# Nanobody mutations against a Fis family transcriptional regulator

The target is a Fis family transcriptional regulator from Alteromonadaceae, possibly a single domain of it.

Target sequence: MSEKKLIEALTAVCEWAKSESVGFEWLTHEGHWRRPEIIAVFKTEKQKSGALSTNWNQAFEHELDNVCSELKVHIKRVCYDSEQACSAQSNGNWERHLKRRAFH

Starting nanobody, numbered sequentially along the chain: EVQLLESGGGEVQPGGSLRLSCAASGFTISDYRMSWYRQAPGKQREWVSTISDEGNTFYAESVKGRFTISRDNAKNTLYLQMSSLRAEDTAVYYCAKVDIEDFNIIIVSYSWGQGTLVTVKP

A model of the two together, with the target as the first chain:
């Protein structure tokens, strides 16, 4: 069992999520790979809010559980963000943007 | 030049089976993530299944248990075995070579085939 297997599984979720056409663009994972935090990133705040209002986040988190259950990986937390928010709040710098989220 | 040529589509009754093939040239398929996608009329292209370069397989929930992705490295060919087909499986099926741009930030890009039509008649 390795981090490469987690990356492969998360990439499958990424492929699925992009095909849902809800504005999902990409994801990143942070922390220990056996207990990762997942940040799912939408293009715009409107698309993010729309997806959450229809409970698409529940489908996304179900897909994460589906691919991670065989890897003995327990997702610590799932957060949702957007390129638009990063542009507005952090001048497009994701490293800085994610640090600001972690401050709280 | 990367080329992907799908074949094996056709008409089938509900509950039937088909095997799709994707012949690849210009790269070695066992070195890359390979996926099947499908597109029904008037809909967006939908992810179906993936096989990683290490041979690990992943399936969309809607096809899990009914479809099997595999490859034959000697023939440089990707397969999708479809069984228990339903009307909602009717679509053009596309083969894709998938590249990951950054392993810390998972951003994917694709090289696509031309597609093969699967029709499940009521």
């Amino acid at each position: 069992m390795s981090e490469k297997k987690l990356i492969e599984a998360l990439t499958a979720v990424c492929e699925w999520a992009k095909s849902e056409s809800v504005g999902f663009e990409w994801l990143t994972h942070e922390g220990h790979w056996r207990r990762p935090e997942i940040i799912a990133v939408f293009k715009t705040e409107k698309q993010k809010s729309g997806a959450l209002s229809t409970n698409w986040n529940q489908a996304f988190e179900h897909e994460l559980d589906n691919v991670c259950s065989e890897l003995k990986v327990h997702i610590k937390r799932v957060c949702y963000d957007s390129e638009q928010a990063c542009s507005a709040q952090s001048n497009g710098n994701w490293e800085r943007h994610l640090k600001r989220r972690a401050f709280h | 030049e990367v080329q992907l040529l799908e074949s094996g589509g056709g008409e089938v009754q509900p509950g039937g089976s088909l095997r799709l093939s994707c012949a690849a040239s210009g790269f070695t398929i066992s070195d890359y993530r390979m996926s099947w996608y499908r597109q029904a009329p008037g809909k967006q292209r939908e992810w179906v299944s993936t096989i990683s370069d290490e041979g690990n397989t992943f399936y969309a929930e809607s096809v899990k248990g009914r479809f099997t992705i595999s490859r034959d490295n000697a023939k440089n060919t990707l397969y999708l075995q479809m069984s228990s087909l339903r009307a909602e499986d009717t679509a053009v099926y596309y083969c894709a070579k998938v590249d990951i741009e950054d392993f810390n930030i998972i951003i994917v890009s694709y090289s696509w085939g031309q597609g093969t039509l699967v029709t499940v008649k009521p």

Every structure and binding change described here is a computational prediction, not an experimental observation.

1. Introduce T to R at position 50, in the binder's CDR2, and what you get is a large decline in predicted binding. The original threonine hydrogen-bonds to target E15. Arginine might seem a natural partner for glutamate, but the mutant cannot be placed reliably on the target, perhaps because the long side chain lacks room. The starting design remains the baseline.

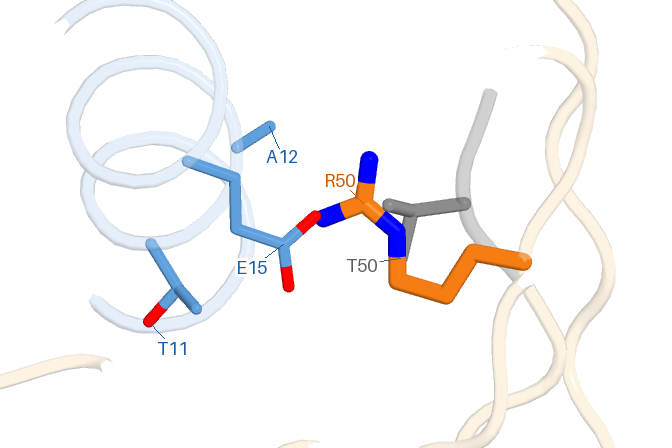
T to R at position 50, with the old side chain in gray, the new one in orange, and target T11, A12 and E15 in blue. Dashes in these pictures mark polar contacts in a single prediction; the discussion ignores those that don't recur across predictions.

2. The next mutation is R to Y at position 33, in CDR1, and the mutant is predicted to bind far more tightly than the baseline. Arginine forms a salt bridge with target E15, hydrogen-bonds to the backbone of E8 and rests against T11. Tyrosine simply lies against E8 and T11, and the salt bridge from binder E54 to target K4 also disappears. A flat ring on this helix apparently outweighs the lost polar contacts. Y33 joins the baseline.

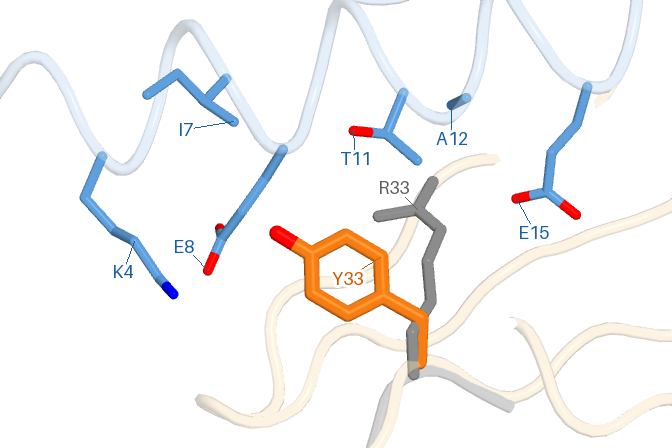
R to Y at position 33, shown with target K4, E8, T11 and E15.

3. With F to I at position 58, in CDR2, the modelled complex seems much more loosely bound. Phenylalanine covers target E8, A9 and A12, whereas isoleucine misses A9. Binder W47 also loses its backbone hydrogen bond to target S19, and new CDR3 backbone bonds to target H29 do not compensate. The small alanines probably leave a shallow surface that suits a ring, and F58 stays.

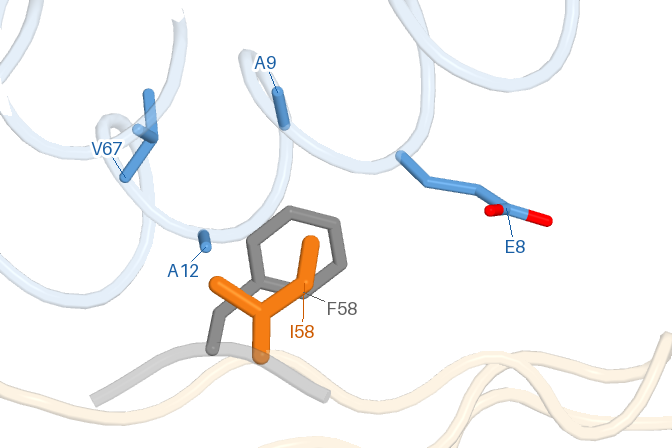
F to I at position 58, beside target E8, A9, A12 and V67.

4. Introduce Y to H at position 33 and predicted binding declines. Histidine still meets target E8 and T11, so the partners alone do not explain the loss, though its smaller, more polar ring may cover them less well. Elsewhere, binder E61 gains a hydrogen bond to target H62 but approaches the like-charged E63. The baseline keeps Y33.

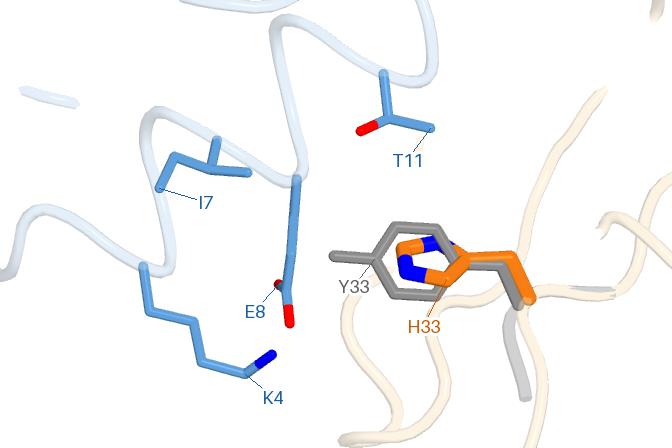
Y to H at position 33, beside target K4, I7, E8 and T11.

5. Here the mutation is F to L at position 58, and the result is a far looser predicted binder than the baseline. Leucine reaches the same target residues, E8, A9 and A12, although binder T50 no longer nestles against target E15. Hydrophobicity alone seems insufficient, which points to the shape or area of the ring. F58 is retained.

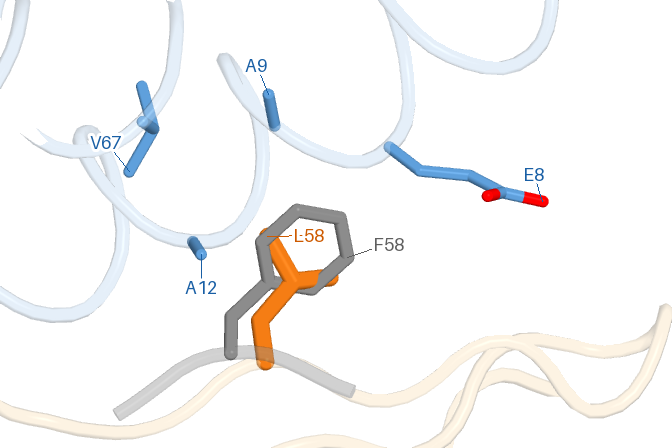
F to L at position 58, shown with target E8, A9, A12 and V67.

6. With I to M at position 106, in CDR3, the computed complex seems much more weakly held. Isoleucine sits among target L10, T11, C14 and L27, and its backbone pairs with that of L27. Methionine trades T11 for I7 and loses that pairing, while binder V108 loses its backbone bond to target K18. The compact, branched side chain probably seats the loop so that these bonds can form. I106 stays.

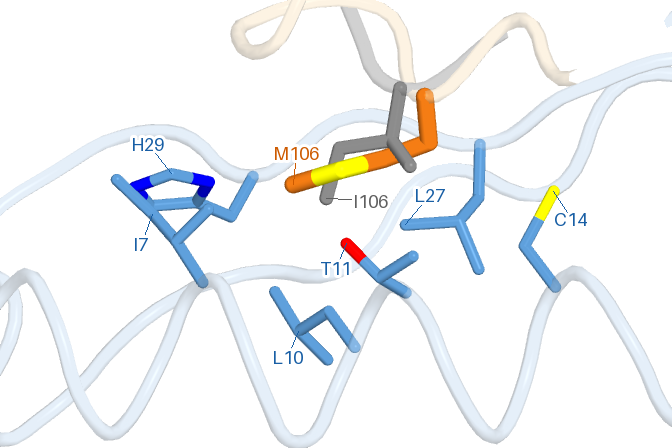
I to M at position 106, among target I7, L10, T11, C14 and L27.

7. Introduce F to V at position 103, in CDR3, and you get essentially no shift in predicted binding. Both side chains touch target I7, and binder E61 picks up a hydrogen bond to target H62. This contact with I7 does not appear to require a ring. The baseline is unchanged.

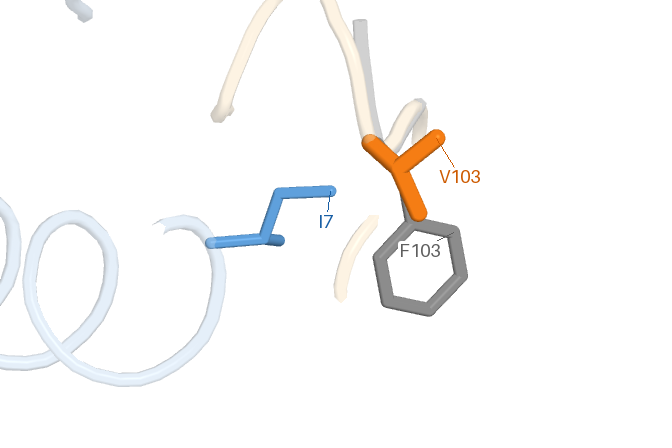
F to V at position 103, next to target I7.

8. This mutant combines T to Y at position 50 with F to P at position 103, and it is expected to bind far more loosely than the baseline. Tyrosine spreads over target E8, T11, A12 and E15 and bonds to the E8 backbone, but gives up threonine's hydrogen bond to E15. Proline only grazes target I7 and H29, and binder Y110 loses contact with target E15. Either mutation could be responsible, and neither is kept.

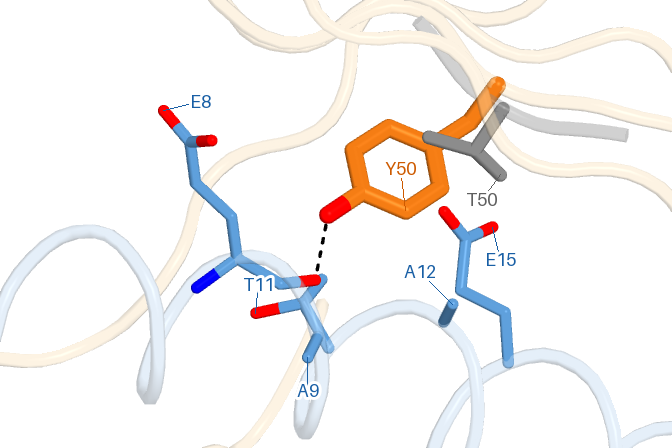
T to Y at position 50, shown with target E8, T11, A12 and E15.

9. With V to K at position 98, in CDR3, predicted binding is much weaker. Valine lies against target E15, and the lysine mutant yields no trustworthy arrangement from which to read contacts. Binder S35, Y37 and T50 already hydrogen-bond to that glutamate, so a long, charged newcomer may crowd them. V98 remains.

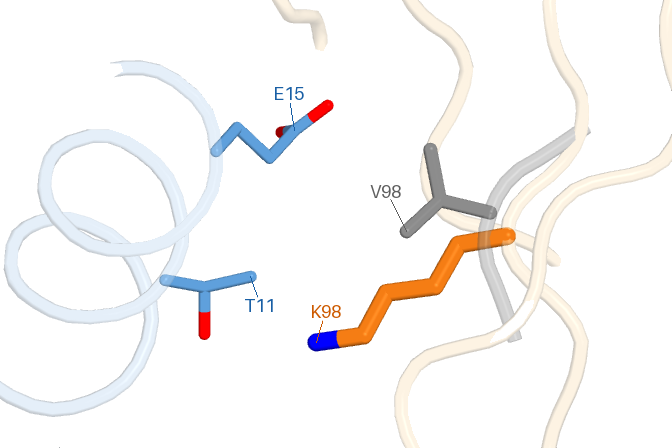
V to K at position 98, laid onto the earlier design's pose beside target T11 and E15.

10. Introduce F to H at position 58 and computed binding declines. Of phenylalanine's target partners, E8, A9 and A12, histidine keeps only A12, while CDR3 gains contacts with target H29 and I7. The penalty is milder than with isoleucine or leucine, which could reflect a preference for flat rings or those gains elsewhere. The baseline keeps F58.

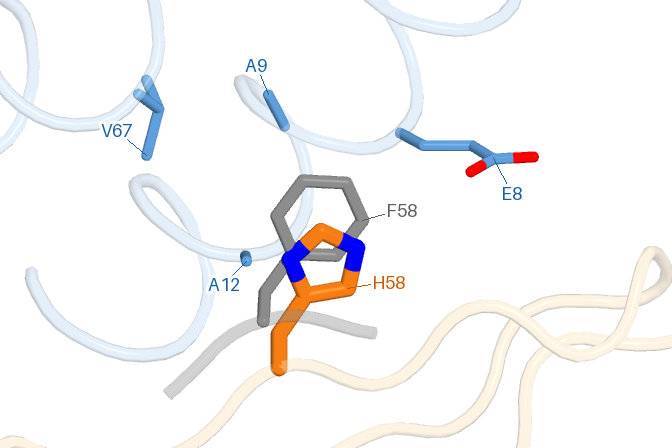
F to H at position 58, near target E8, A9, A12 and V67.

11. The mutation under test is N to F at position 56, in CDR2, and it gives a much looser predicted binder. Asparagine hydrogen-bonds to target E8. Phenylalanine leans on target K5 and E8 but has no donor to offer the carboxylate, and the backbone bond from binder W47 to target S19 also goes. A polar partner for E8 seems worth more here than added bulk, and N56 stays.

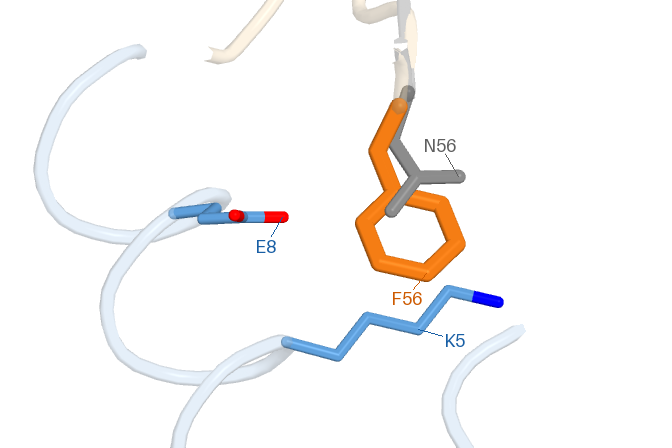
N to F at position 56, beside target K5 and E8.

12. With S to N at position 52 and I to L at position 105, the complex is predicted to be far more loosely bound. In the baseline, binder S52 hydrogen-bonds to target E8, and binder I105 rests on the target strand at W26 and T28. Both mutations look conservative, yet the mutant has no dependable modelled placement, so the cause is unresolved. Both are dropped.

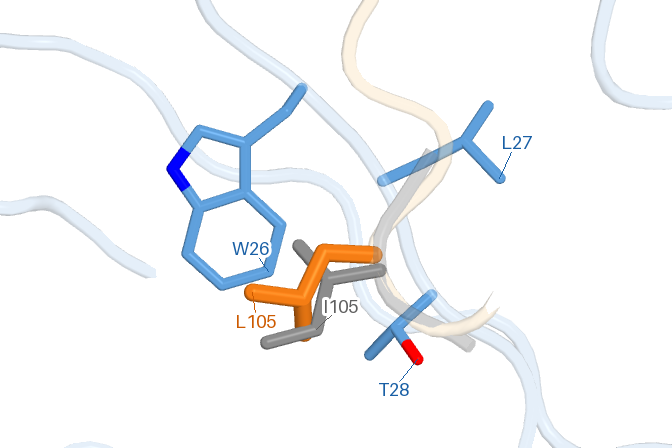
I to L at position 105, alongside target W26, L27 and T28.

13. Introduce I to R at position 107, in CDR3, and what you get is an improvement in predicted binding. Arginine preserves isoleucine's contact with target W26 and adds salt bridges to target E25 and E83. Its hydrocarbon stem can lie on the tryptophan while its charged tip reaches the acids, a plausible source of the gain. R107 enters the baseline.

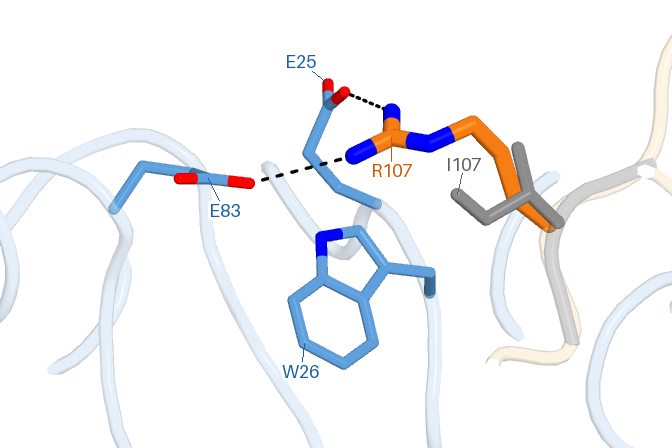
I to R at position 107, shown with target E25, W26 and E83.

14. This mutant pairs F to D at position 103 with N to Y at position 104, and it is predicted to bind more tightly than the baseline. Aspartate settles against target I7, which phenylalanine only brushes in the current baseline, and makes a backbone hydrogen bond to target H29. Tyrosine retains asparagine's backbone bond to target T28 and adds a hydrogen bond to E30. Binder E61 also engages target H62. Fuller bonding along the strand may explain the gain, but the credit belongs to the pair, and both are carried forward.

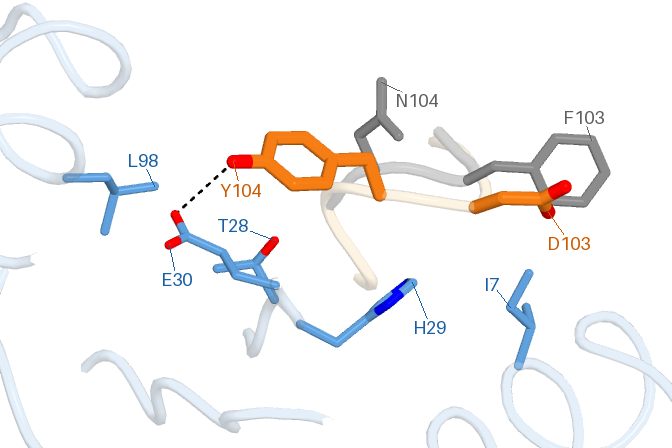
F to D at position 103 and N to Y at position 104, near target I7, T28, H29 and E30.

15. With N to Y at position 56 and V to W at position 108, computed binding is much weaker. In the baseline, binder N56 bonds to target E8, while binder V108 fits against target C14 and E15 and makes a backbone bond to K18. The mutant's position on the target is uncertain. Either large ring might be hard to accommodate, and neither is kept.

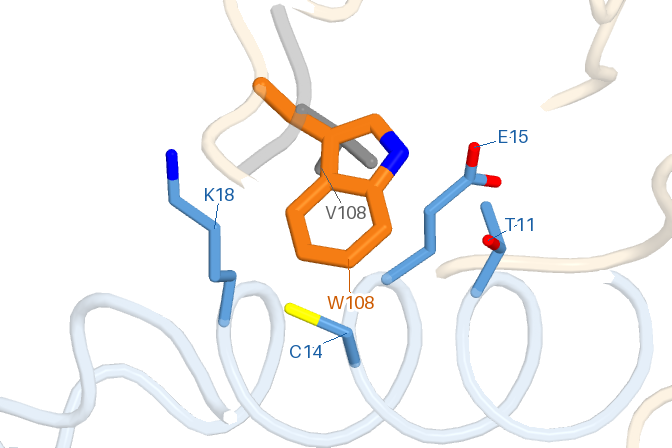
V to W at position 108, among target T11, C14, E15 and K18.

16. Introduce D to T at position 53, in CDR2, and predicted binding hardly moves. Aspartate forms a salt bridge with target K4 but also sits near the negative charge of target E8. Threonine merely skims E8, so losing an attraction and a repulsion together may roughly cancel. D53 stays.

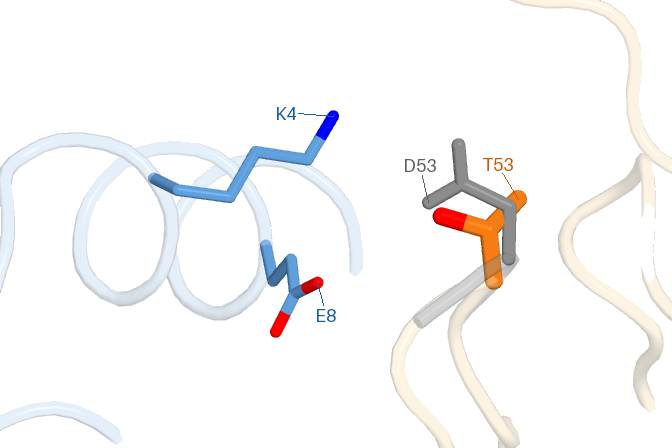
D to T at position 53, beside target K4 and E8.

17. Next come S to V at position 35 and D to E at position 103, which together give a looser predicted binder. Glutamate keeps aspartate's contacts with target I7 and H29. Valine cannot reproduce serine's hydrogen bond to target E15, and the binder rearranges around that residue: Y37 switches to its backbone, V98 loses contact and W47 gains a hydrogen bond. This casts suspicion on position 35 without isolating it. Neither mutation is retained.

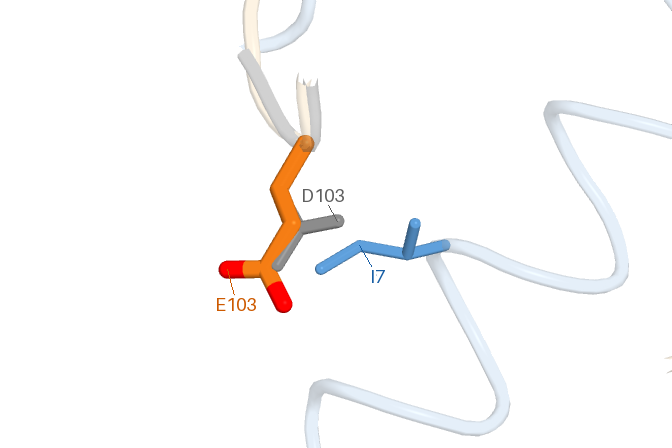
D to E at position 103, next to target I7.

18. With D to F at position 103 and Y to I at position 104, the modelled complex seems more loosely bound. The contact with target I7 and the backbone bonds to target T28 and H29 survive, but isoleucine cannot make tyrosine's hydrogen bond to target E30. That loss is a plausible cause, although removing the charge at position 103 may also matter. The baseline keeps D103 and Y104.

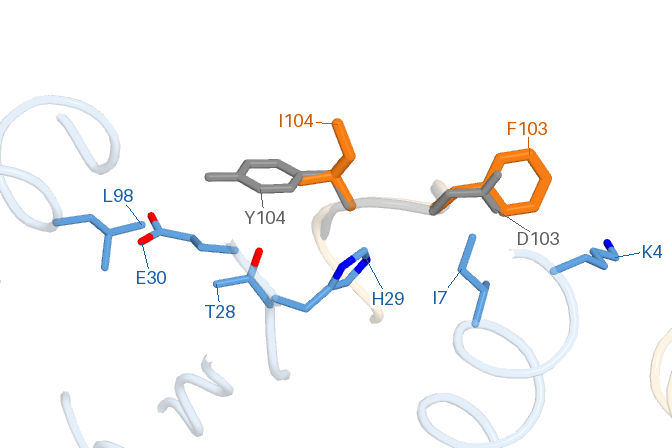
D to F at position 103 and Y to I at position 104, shown with target I7, T28, H29 and E30.

19. Introduce E to S at position 54, in CDR2, and you get about the same predicted binding. Glutamate touches target K4 but lies near the like-charged target E8, whereas serine hydrogen-bonds to E8. Any benefit may be offset as binder N56 eases away from target E8 and binder E61 lets go of target H62. E54 is kept.

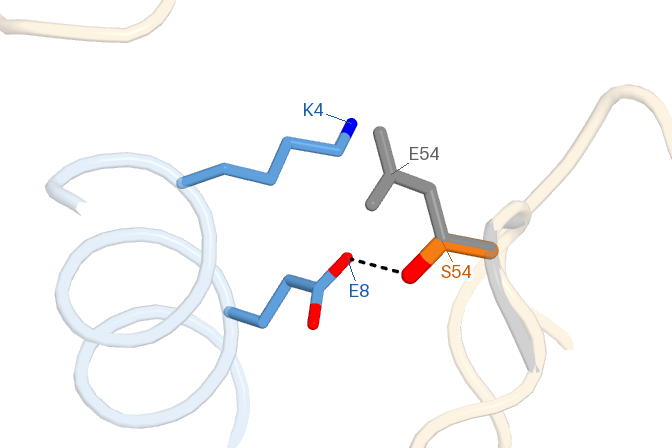
E to S at position 54, near target K4 and E8.

The best design overall is mutant 14, which is predicted to bind far better than the start and has a confidently modelled interface. It carries R to Y at position 33, F to D at position 103, N to Y at position 104 and I to R at position 107.

Final sequence: EVQLLESGGGEVQPGGSLRLSCAASGFTISDYYMSWYRQAPGKQREWVSTISDEGNTFYAESVKGRFTISRDNAKNTLYLQMSSLRAEDTAVYYCAKVDIEDDYIIRVSYSWGQGTLVTVKP

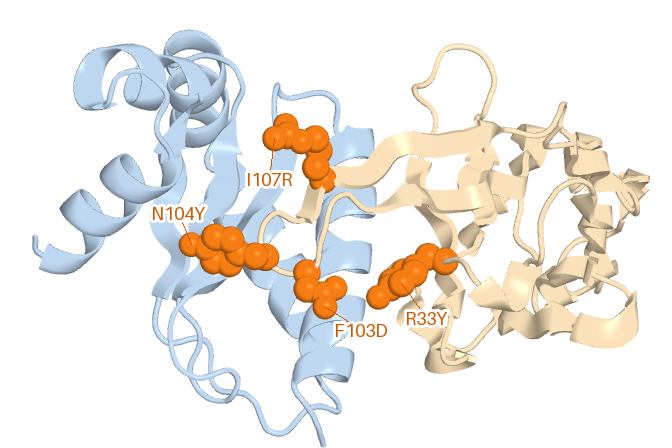
The whole final complex, with the target in pale blue, the binder in pale orange and the side chains that differ from the start as orange spheres.

Along the target helix bearing E8 and E15, the predictions favor aromatic rings at two binder positions: tyrosine at 33, over target E8 and T11, and phenylalanine at 58, over target E8, A9 and A12. They also favor compact, neutral hydrogen-bonding partners for the two glutamates. Binder S52 and N56 serve target E8, while binder S35 and T50, joined by Y37, serve target E15, with binder W47 and V98 close against it.

Along the target strand, the predictions favor a CDR3 anchored by isoleucine at 106 and by backbone bonds to target L27, T28 and H29. Binder D103 and Y104 do well as a pair, with the tyrosine reaching target E30. Arginine is favored at 107, beside target W26, though its salt bridges are absent from the final model and should be treated as tentative.

Binder positions 53, 54 and 103 tolerate some change. The things to avoid, according to the predictions, are long positive side chains at 50 or 98 despite the nearby acid, aliphatic replacements at 58, histidine at 33 or 58, a bulky ring at 56 and methionine at 106.